# Designing a nanobody against L-rhamnose mutarotase

The target is L-rhamnose mutarotase from the Terrabacteria group, possibly a single domain of it.

Target sequence: MTRVCFQLRIDPDRLDEYRHRHAAVWPEMLRELEASGRRNYSLFLRPDGLLIGYYETDSATASDAHLAQSRVAAIWEEYMADLFVGRSGRADQAAITLEEVFHLEDQLAELDQHHPHAGTTPPLDDSDPNEGER

Starting nanobody, numbered sequentially rather than by an antibody scheme: QVQLQESGGGLVQAGGSLRLSCAVSGSIFELNQMDWYRQAPGKQRELVASLTRDGITNYADSVKGRFTITRDNAKNTVYLQMNSLKPEDTAVYYCHAIKLDLSESPGLNRYWGQGTQVTVSS

Structure prediction before any mutation:
């Protein structure tokens, strides 16, 4: 399991159009994203046009290769191309990957491995504290 | 091959209603998405409403609750019902369609109508 986080830039004058195009993504594109092995895929948009994407996959290399060869993904990127600042080509190929510096459940799992006499601690629910959140 | 022809525009008083029609030549079932755009003088063309082949709709915030996009497959026609019209809705309205070609030479085909003027007087 690999967690991937990336960023790219949307034309800040076209954010409403970006939102509207993503409100009803083509079923063909949704199926291609699933087939590429991406799970928990979310896009987050700042008012100045910074876009942050997050997803999980068993292989980022295999996922990228699948989408790079996908006819549907190529058409989607052509459809979206007018919304990106100073970029050409496909947005999924132009994204800047960000380094993961913290994952709570990984560190909790390491902690549980170092306490062999403790009973199983119930997993924390999905209310994850956002340390350092802006 | 696909041609789009709008009708139903005109002059209407604020608070009034209009229904725009977009007649599609050929089969409307082959189109993956149908949209209405508008362009007011001195402004960029903006998306107003969209409808996918699967029936999913989306609207610009400025028209939500007042405008409704629908499709009549038997008549090969897409409609935009515009209620509670405001002077700010004054624009040329364009029908737009997208057809995906997933063949050996994949591509995106976009089709535009010629536009119909909607004028809302105060």
């Amino acid at each position: 399991m690999t967690r991937v986080c990336f960023q790219l830039r949307i034309d800040p004058d076209r954010l409403d159009e970006y939102r509207h195009r993503h409100a009803a993504v083509w079923p063909e594109m949704l199926r291609e994203l699933e087939a590429s092995g991406r799970r928990n895929y979310s896009l987050f948009l700042r008012p100045d046009g910074l876009l942050i994407g997050y997803y999980e996959t068993d292989s980022a290399t295999a996922s990228d290769a699948h989408l790079a060869q996908s006819r549907v993904a190529a058409i989607w990127e052509e459809y979206m191309a007018d919304l990106f600042v100073g970029r050409s080509g496909r947005a999924d190929q132009a994204a800047i990957t960000l380094e993961e510096v913290f994952h709570l459940e990984d560190q909790l799992a390491e902690l549980d491995q170092h306490h062999p006499h403790a009973g199983t601690t119930p997993p924390l629910d999905d209310s994850d504290p956002n340390e350092g959140e802006r | 091959q696909v041609q789009l022809q709008e009708s139903g525009g005109g002059l209407v008083q604020a608070g009034g209603s209009l229904r725009l029609s977009c007649a599609v030549s050929g089969s409307i079932f082959e189109l993956n998405q149908m949209d209405w755009y508008r362009q007011a003088p001195g402004k960029q063309r903006e998306l107003v409403a969209s409808l996918t082949r699967d029936g999913i709709t989306n609207y610009a915030d400025s028209v939500k609750g007042r405008f409704t996009i629908t499709r009549d497959n038997a008549k090969n026609t897409v409609y935009l019902q515009m209620n509670s019209l405001k002077p700010e809705d004054t624009a040329v309205y364009y029908c737009h369609a997208i057809k995906l070609d997933l063949s050996e030479s994949p591509g995106l085909n976009r089709y535009w109508g010629q536009g119909t003027q909607v004028t809302v007087s105060s």

Every structure and every effect on binding below is a computed prediction, plausible perhaps, but not measured.

## S50T

What happens when the binder's S50, in CDR2, becomes threonine?

S50T is predicted to bind better than the starting design. The model cannot place the starting nanobody on the target with confidence, whereas the candidate takes up a pose in which T50 forms a hydrogen bond to the target's H20.

Serine has a hydroxyl too, so the difference may lie in threonine's extra methyl group, which could hold that hydroxyl in a useful orientation. The candidate becomes the reference, the best design so far and the one on which the next replacement is made.

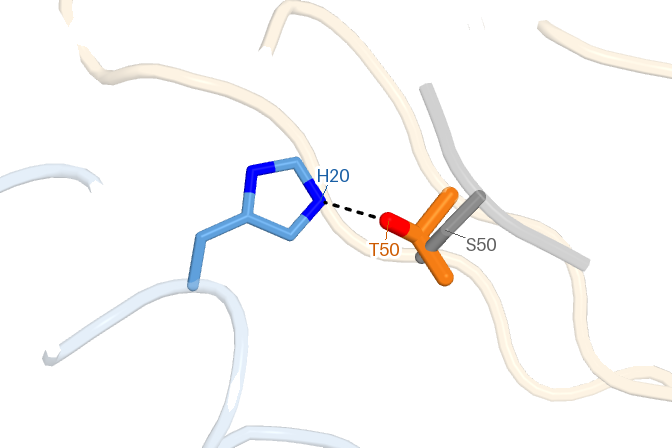
S50T beside the target's H20, with the old side chain in gray, the new one in orange and target residues in blue. The close-ups each come from a single predicted structure, whose polar contacts are dashed; the discussion ignores those that don't recur across predictions.

## G107P

How does the design fare with proline in place of G107, in the binder's CDR3?

The candidate comes out behind in the prediction. G107 only grazes the target's I75, yet with proline there the complex has no reliable pose. Glycine allows backbone angles that proline's ring forbids, so the loop may need that freedom to fit the target. The reference keeps G107.

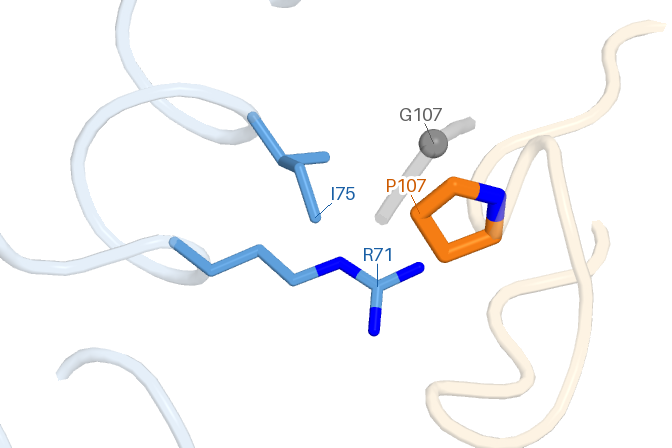
G107P, shown with the target's R71 and I75.

## L108V

What is the effect of shortening the binder's CDR3 residue L108 to valine?

L108V is predicted to be tolerated, with about the same result as the reference. Leucine lies against the target's W26, I75 and Y79, while the shorter valine reaches only I75. The contacts with the aromatic rings seem to add little from this position, as long as some hydrophobic contact remains. With nothing gained, L108 stays.

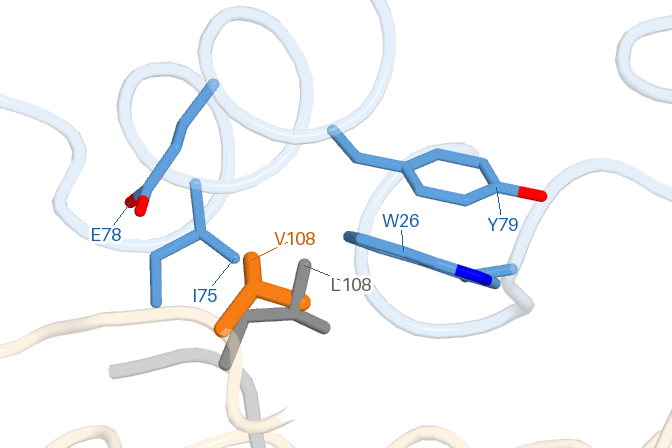
L108V among the target's W26, I75, E78 and Y79.

## S103T

How does threonine compare with serine at the binder's position 103, also in CDR3?

The two come out about level in the prediction. S103 makes a backbone hydrogen bond with the target's R71, whereas T103 has no consistent contact with the target. That bond appears to be dispensable in this design. The replacement is not carried forward.

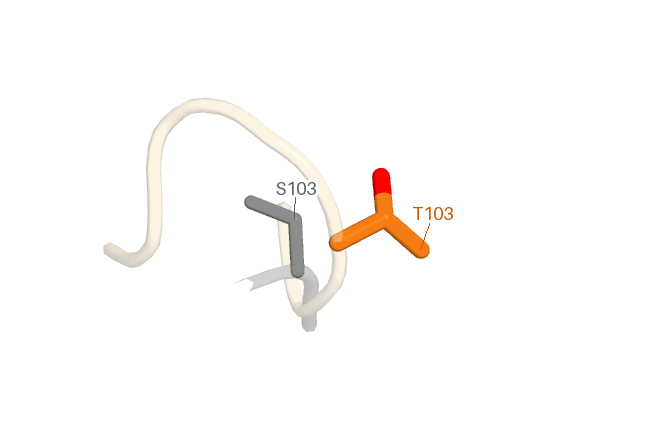
S103T, with no target residue near enough to be drawn.

## R110Y

What follows when tyrosine replaces R110 in the binder's CDR3?

R110Y is predicted to be severely damaging. In the reference, R110 rests against the target's Y79 and sits close to the target's R21, another positive charge. Tyrosine would remove that repulsion, but the model can no longer dock the candidate convincingly.

Arginine's long, flexible side chain, or its charge, presumably contributes more than the nearness of R21 costs. An awkward-looking pair of charges is not reason enough to change a residue, and R110 remains.

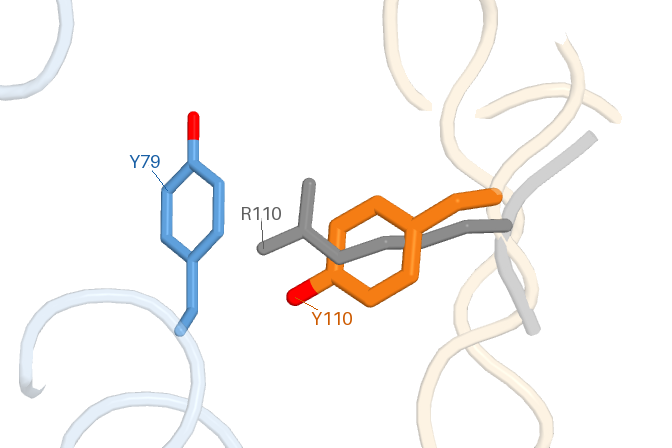
R110Y next to the target's Y79.

## I56F

What does the larger, aromatic phenylalanine do in place of I56 in the binder's CDR2?

The candidate is expected to bind about as well as the reference. I56 packs against the target's A24, and F56 makes no lasting contact at all. Other binder residues find new partners, however: R53 forms a salt bridge with the target's E28, D54 settles against P27, and L108 meets E78.

These gains may offset the loss, or none of the contacts may matter much. The reference retains I56.

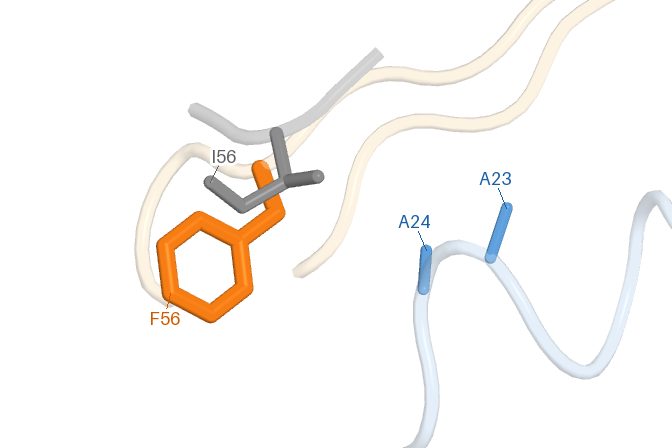
I56F near the target's A23 and A24.

## D54S

How does the prediction respond when the binder's D54, in CDR2, becomes serine?

D54S falls far behind the reference and leaves the binding pose uncertain. D54 merely brushes the target's P27, so its contacts do not explain a loss this large. Aspartate next to glycine often stabilizes a tight turn, and it may do so here with the binder's G55. The replacement is dropped.

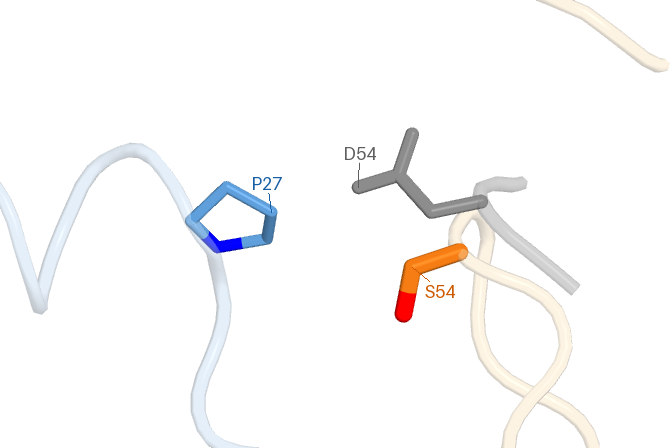
D54S beside the target's P27.

## L102T

What comes of exchanging the binder's L102, in CDR3, for threonine?

L102T is expected to be a weaker binder. Leucine packs against V72 on a target helix, and with threonine the model finds no dependable arrangement of the complex. Threonine is shorter and partly polar, so it probably covers this nonpolar spot less well. L102 is kept.

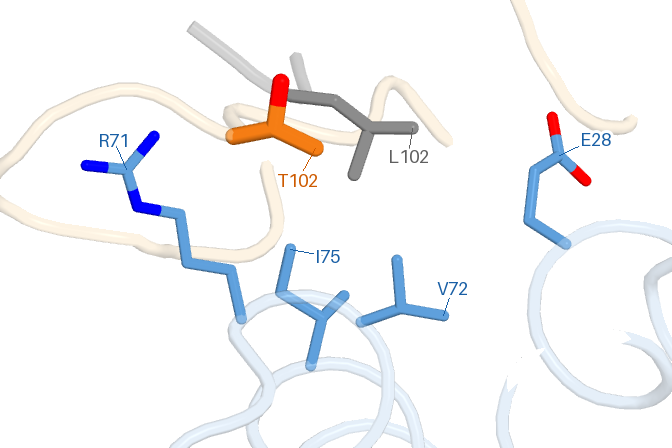
L102T with the target's E28, R71, V72 and I75.

## L108F

How does phenylalanine fare at the binder's CDR3 position 108?

L108F is inferior by the score. The leucine touches the target's W26, I75 and Y79. The phenylalanine keeps I75 and Y79 but trades W26 for E78, and the binder's R110 gains a salt bridge with the target's D82.

The contacts alone do not account for the decline. Since the smaller valine is tolerated, one possible reading is that this position suits an aliphatic side chain better than a bulky, rigid ring. The reference is unchanged.

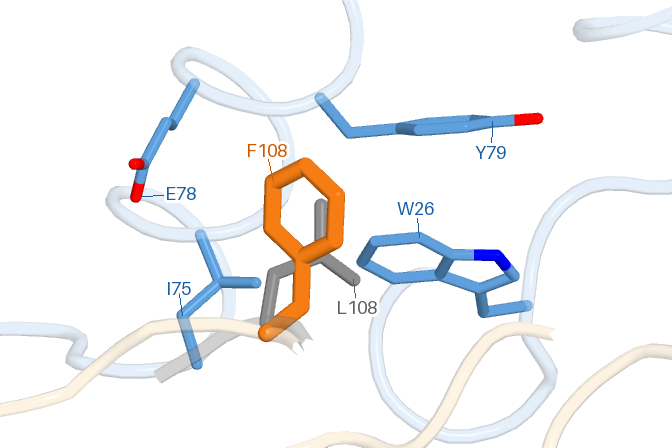
L108F among the target's W26, I75, E78 and Y79.

## D101L

What happens when the binder's D101, in CDR3, gives way to leucine?

The candidate is predicted to bind much worse. D101 has only a glancing contact with the target's I75, but with leucine the nanobody has no trustworthy placement. So faint a contact cannot explain the result. The aspartate may instead help shape CDR3 through polar interactions that leucine cannot make. D101 stays.

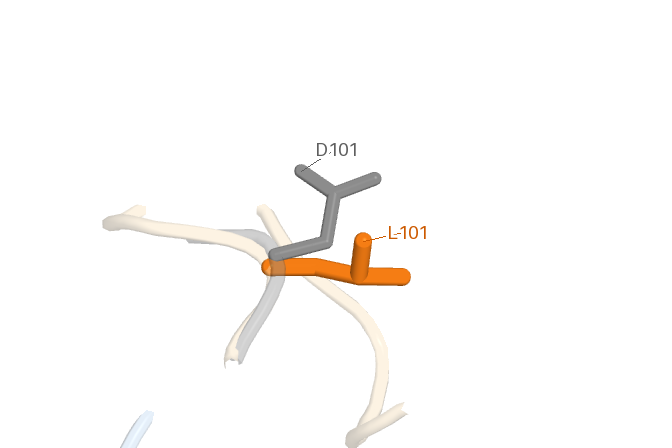
D101L laid onto the reference's pose, with no target residue close enough to be drawn.

## L102F

What is the result of putting phenylalanine at the binder's position 102, in CDR3?

L102F is predicted to be strongly advantageous. Where leucine packs only against the target's V72, phenylalanine lies against E28, V72 and I75 and also makes a backbone hydrogen bond with R71.

The rest of the loop adjusts. The backbone hydrogen bond between the binder's S103 and R71 disappears, and one between the binder's E104 and R71 appears. P106 leaves R71, L108 loses the target's W26 and gains E78, and R110 forms a salt bridge with the target's D82.

Threonine, leucine and phenylalanine rank in order of size at this position. That suggests room for a large nonpolar side chain, able to span neighboring helices of the target. This candidate, carrying T50 and F102, becomes the reference.

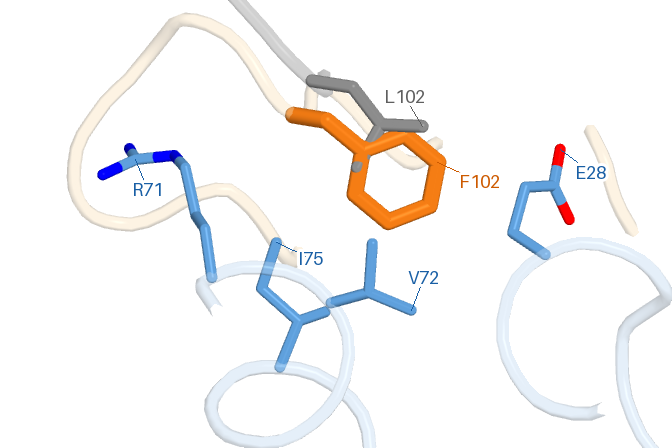
L102F with the target's E28, R71, V72 and I75.

## Q33L

How does leucine serve in place of Q33 in the binder's CDR1?

Q33L is expected to be a far weaker binder. The glutamine forms a hydrogen bond with the target's Y79, and the leucine candidate has no well-defined pose. Leucine is of broadly similar size but its side chain cannot form hydrogen bonds, which points to glutamine's amide as the important feature. The reference keeps Q33.

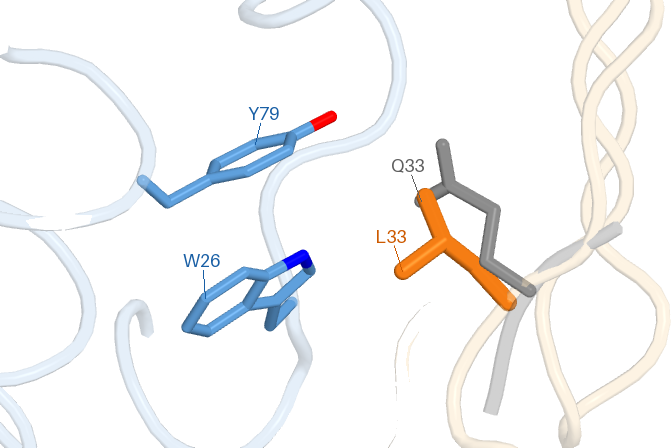
Q33L near the target's W26 and Y79.

## D101S

What does the small, polar serine do at the binder's CDR3 position 101?

D101S is predicted to be highly damaging. In the current reference, D101 just skims the target's R71 and I75, and with serine the model loses confidence in the pose.

Both a hydrophobic and a neutral polar replacement now fare badly, so polarity alone seems insufficient. The carboxylate itself may be needed, perhaps to organize the loop, although the target contacts do not show why. D101 is retained.

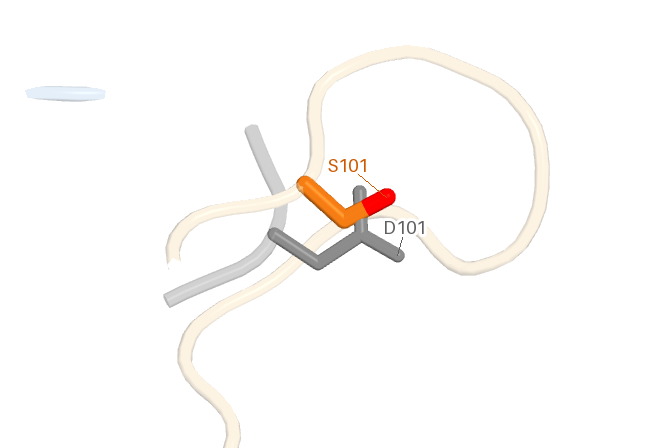
D101S, with no target residue lying within drawing distance.

## Q33G

What follows when the binder's Q33, in CDR1, is cut back to glycine?

The candidate comes out far behind in the prediction. The hydrogen bond to the target's Y79 is gone, and G33 has no stable contact to replace it. The binder's I98 newly packs against the target's W26, which evidently does not compensate.

Leucine and glycine differ greatly in bulk but both lack the amide, supporting the inference that this position needs to form a hydrogen bond. Q33 remains.

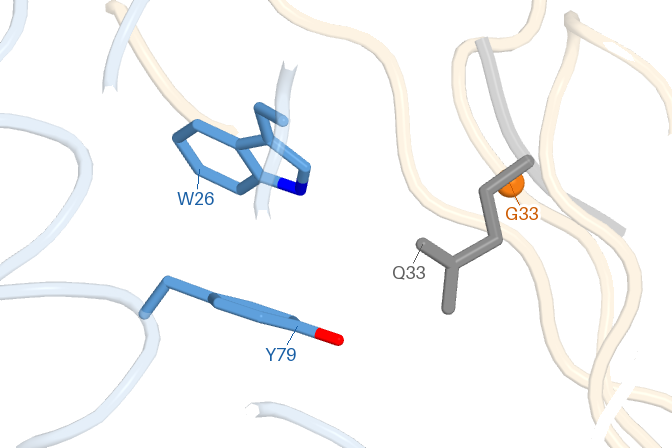
Q33G near the target's W26 and Y79.

## N58V

How does the design respond to valine in place of N58 in the binder's CDR2?

N58V is far superior by the score. Asparagine packs against the target's H20 and A23 and makes a backbone hydrogen bond with H20. Valine keeps the packing, and the hydrogen bond is no longer seen.

The gain therefore comes without any new partner. A compact nonpolar group may suit the histidine ring and alanine methyl better than an amide, which is costly to bury. Valine also favors an extended backbone and could steady this strand. The candidate becomes the reference.

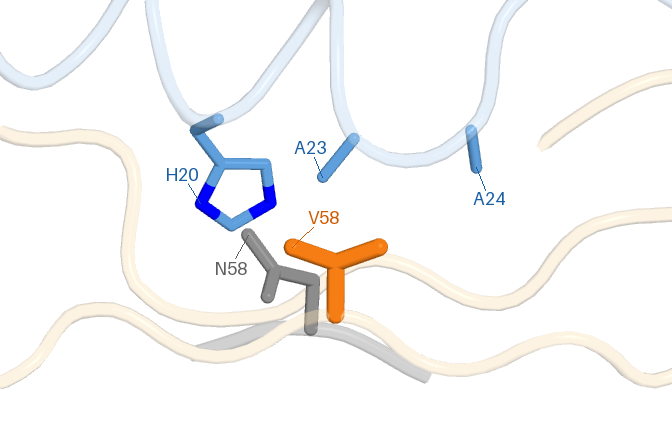
N58V beside the target's H20, A23 and A24.

## L108F with F102 and V58

How does L108F, in the binder's CDR3, fare now that F102 and V58 are present?

It is again predicted to bind worse. L108 now rests against the target's E78 and Y79, and phenylalanine keeps these while adding I75. Touching more of the target does not amount to a better fit. The same outcome in both backgrounds suggests that the ring is poorly accommodated, and L108 stays.

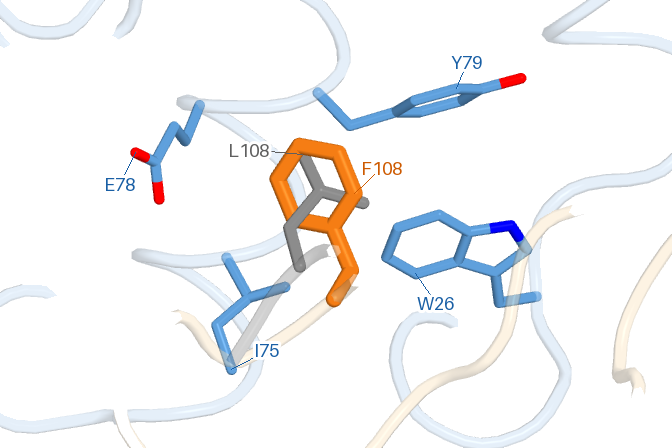
L108F in this reference, with the target's W26, I75, E78 and Y79.

## The resulting design

The best design overall carries S50T, N58V and L102F. It is predicted to bind far better than the starting nanobody, and its interface is modelled with confidence.

Final sequence: QVQLQESGGGLVQAGGSLRLSCAVSGSIFELNQMDWYRQAPGKQRELVATLTRDGITVYADSVKGRFTITRDNAKNTVYLQMNSLKPEDTAVYYCHAIKLDFSESPGLNRYWGQGTQVTVSS

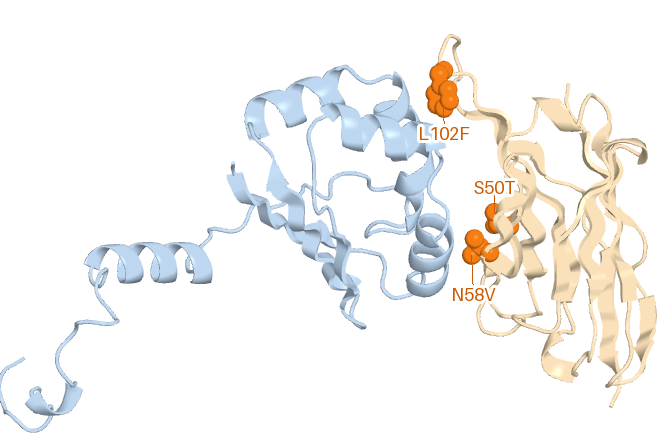
The whole final complex, with the target in pale blue, the binder in pale orange and the side chains that differ from the start as orange spheres.

## What this target wants from a binder

The predictions favor a binder that covers a mostly helical surface. Around the target's H20 and A23, they favor compact, branched side chains: threonine at binder position 50 to form a hydrogen bond with H20, and valine at 58 for nonpolar packing. The binder's framework also contributes, though these positions are untested, with Y37 bonding to the target's E17 and L47 lying against E17 and H20.

Around the target's E28, V72 and I75, the favored residue is a large hydrophobic one, phenylalanine at binder position 102. Backbone hydrogen bonds link F102 and E104 to the target's R71.

Around the target's W26 and Y79, the predictions favor glutamine at binder position 33, which forms hydrogen bonds with both, alongside the binder's L100 on W26 and I98 on Y79. Position 108 does best with an aliphatic residue. Position 110 favors arginine, which packs against Y79, bonds to its backbone and forms a salt bridge with the target's D82, despite the nearby R21.

In the binder, the predictions argue against aromatic rings at 108 or 110, a small polar residue at 102, and loss of the amide at 33. They also favor keeping D54, D101 and G107, which hardly touch the target but may hold the binding loops in shape.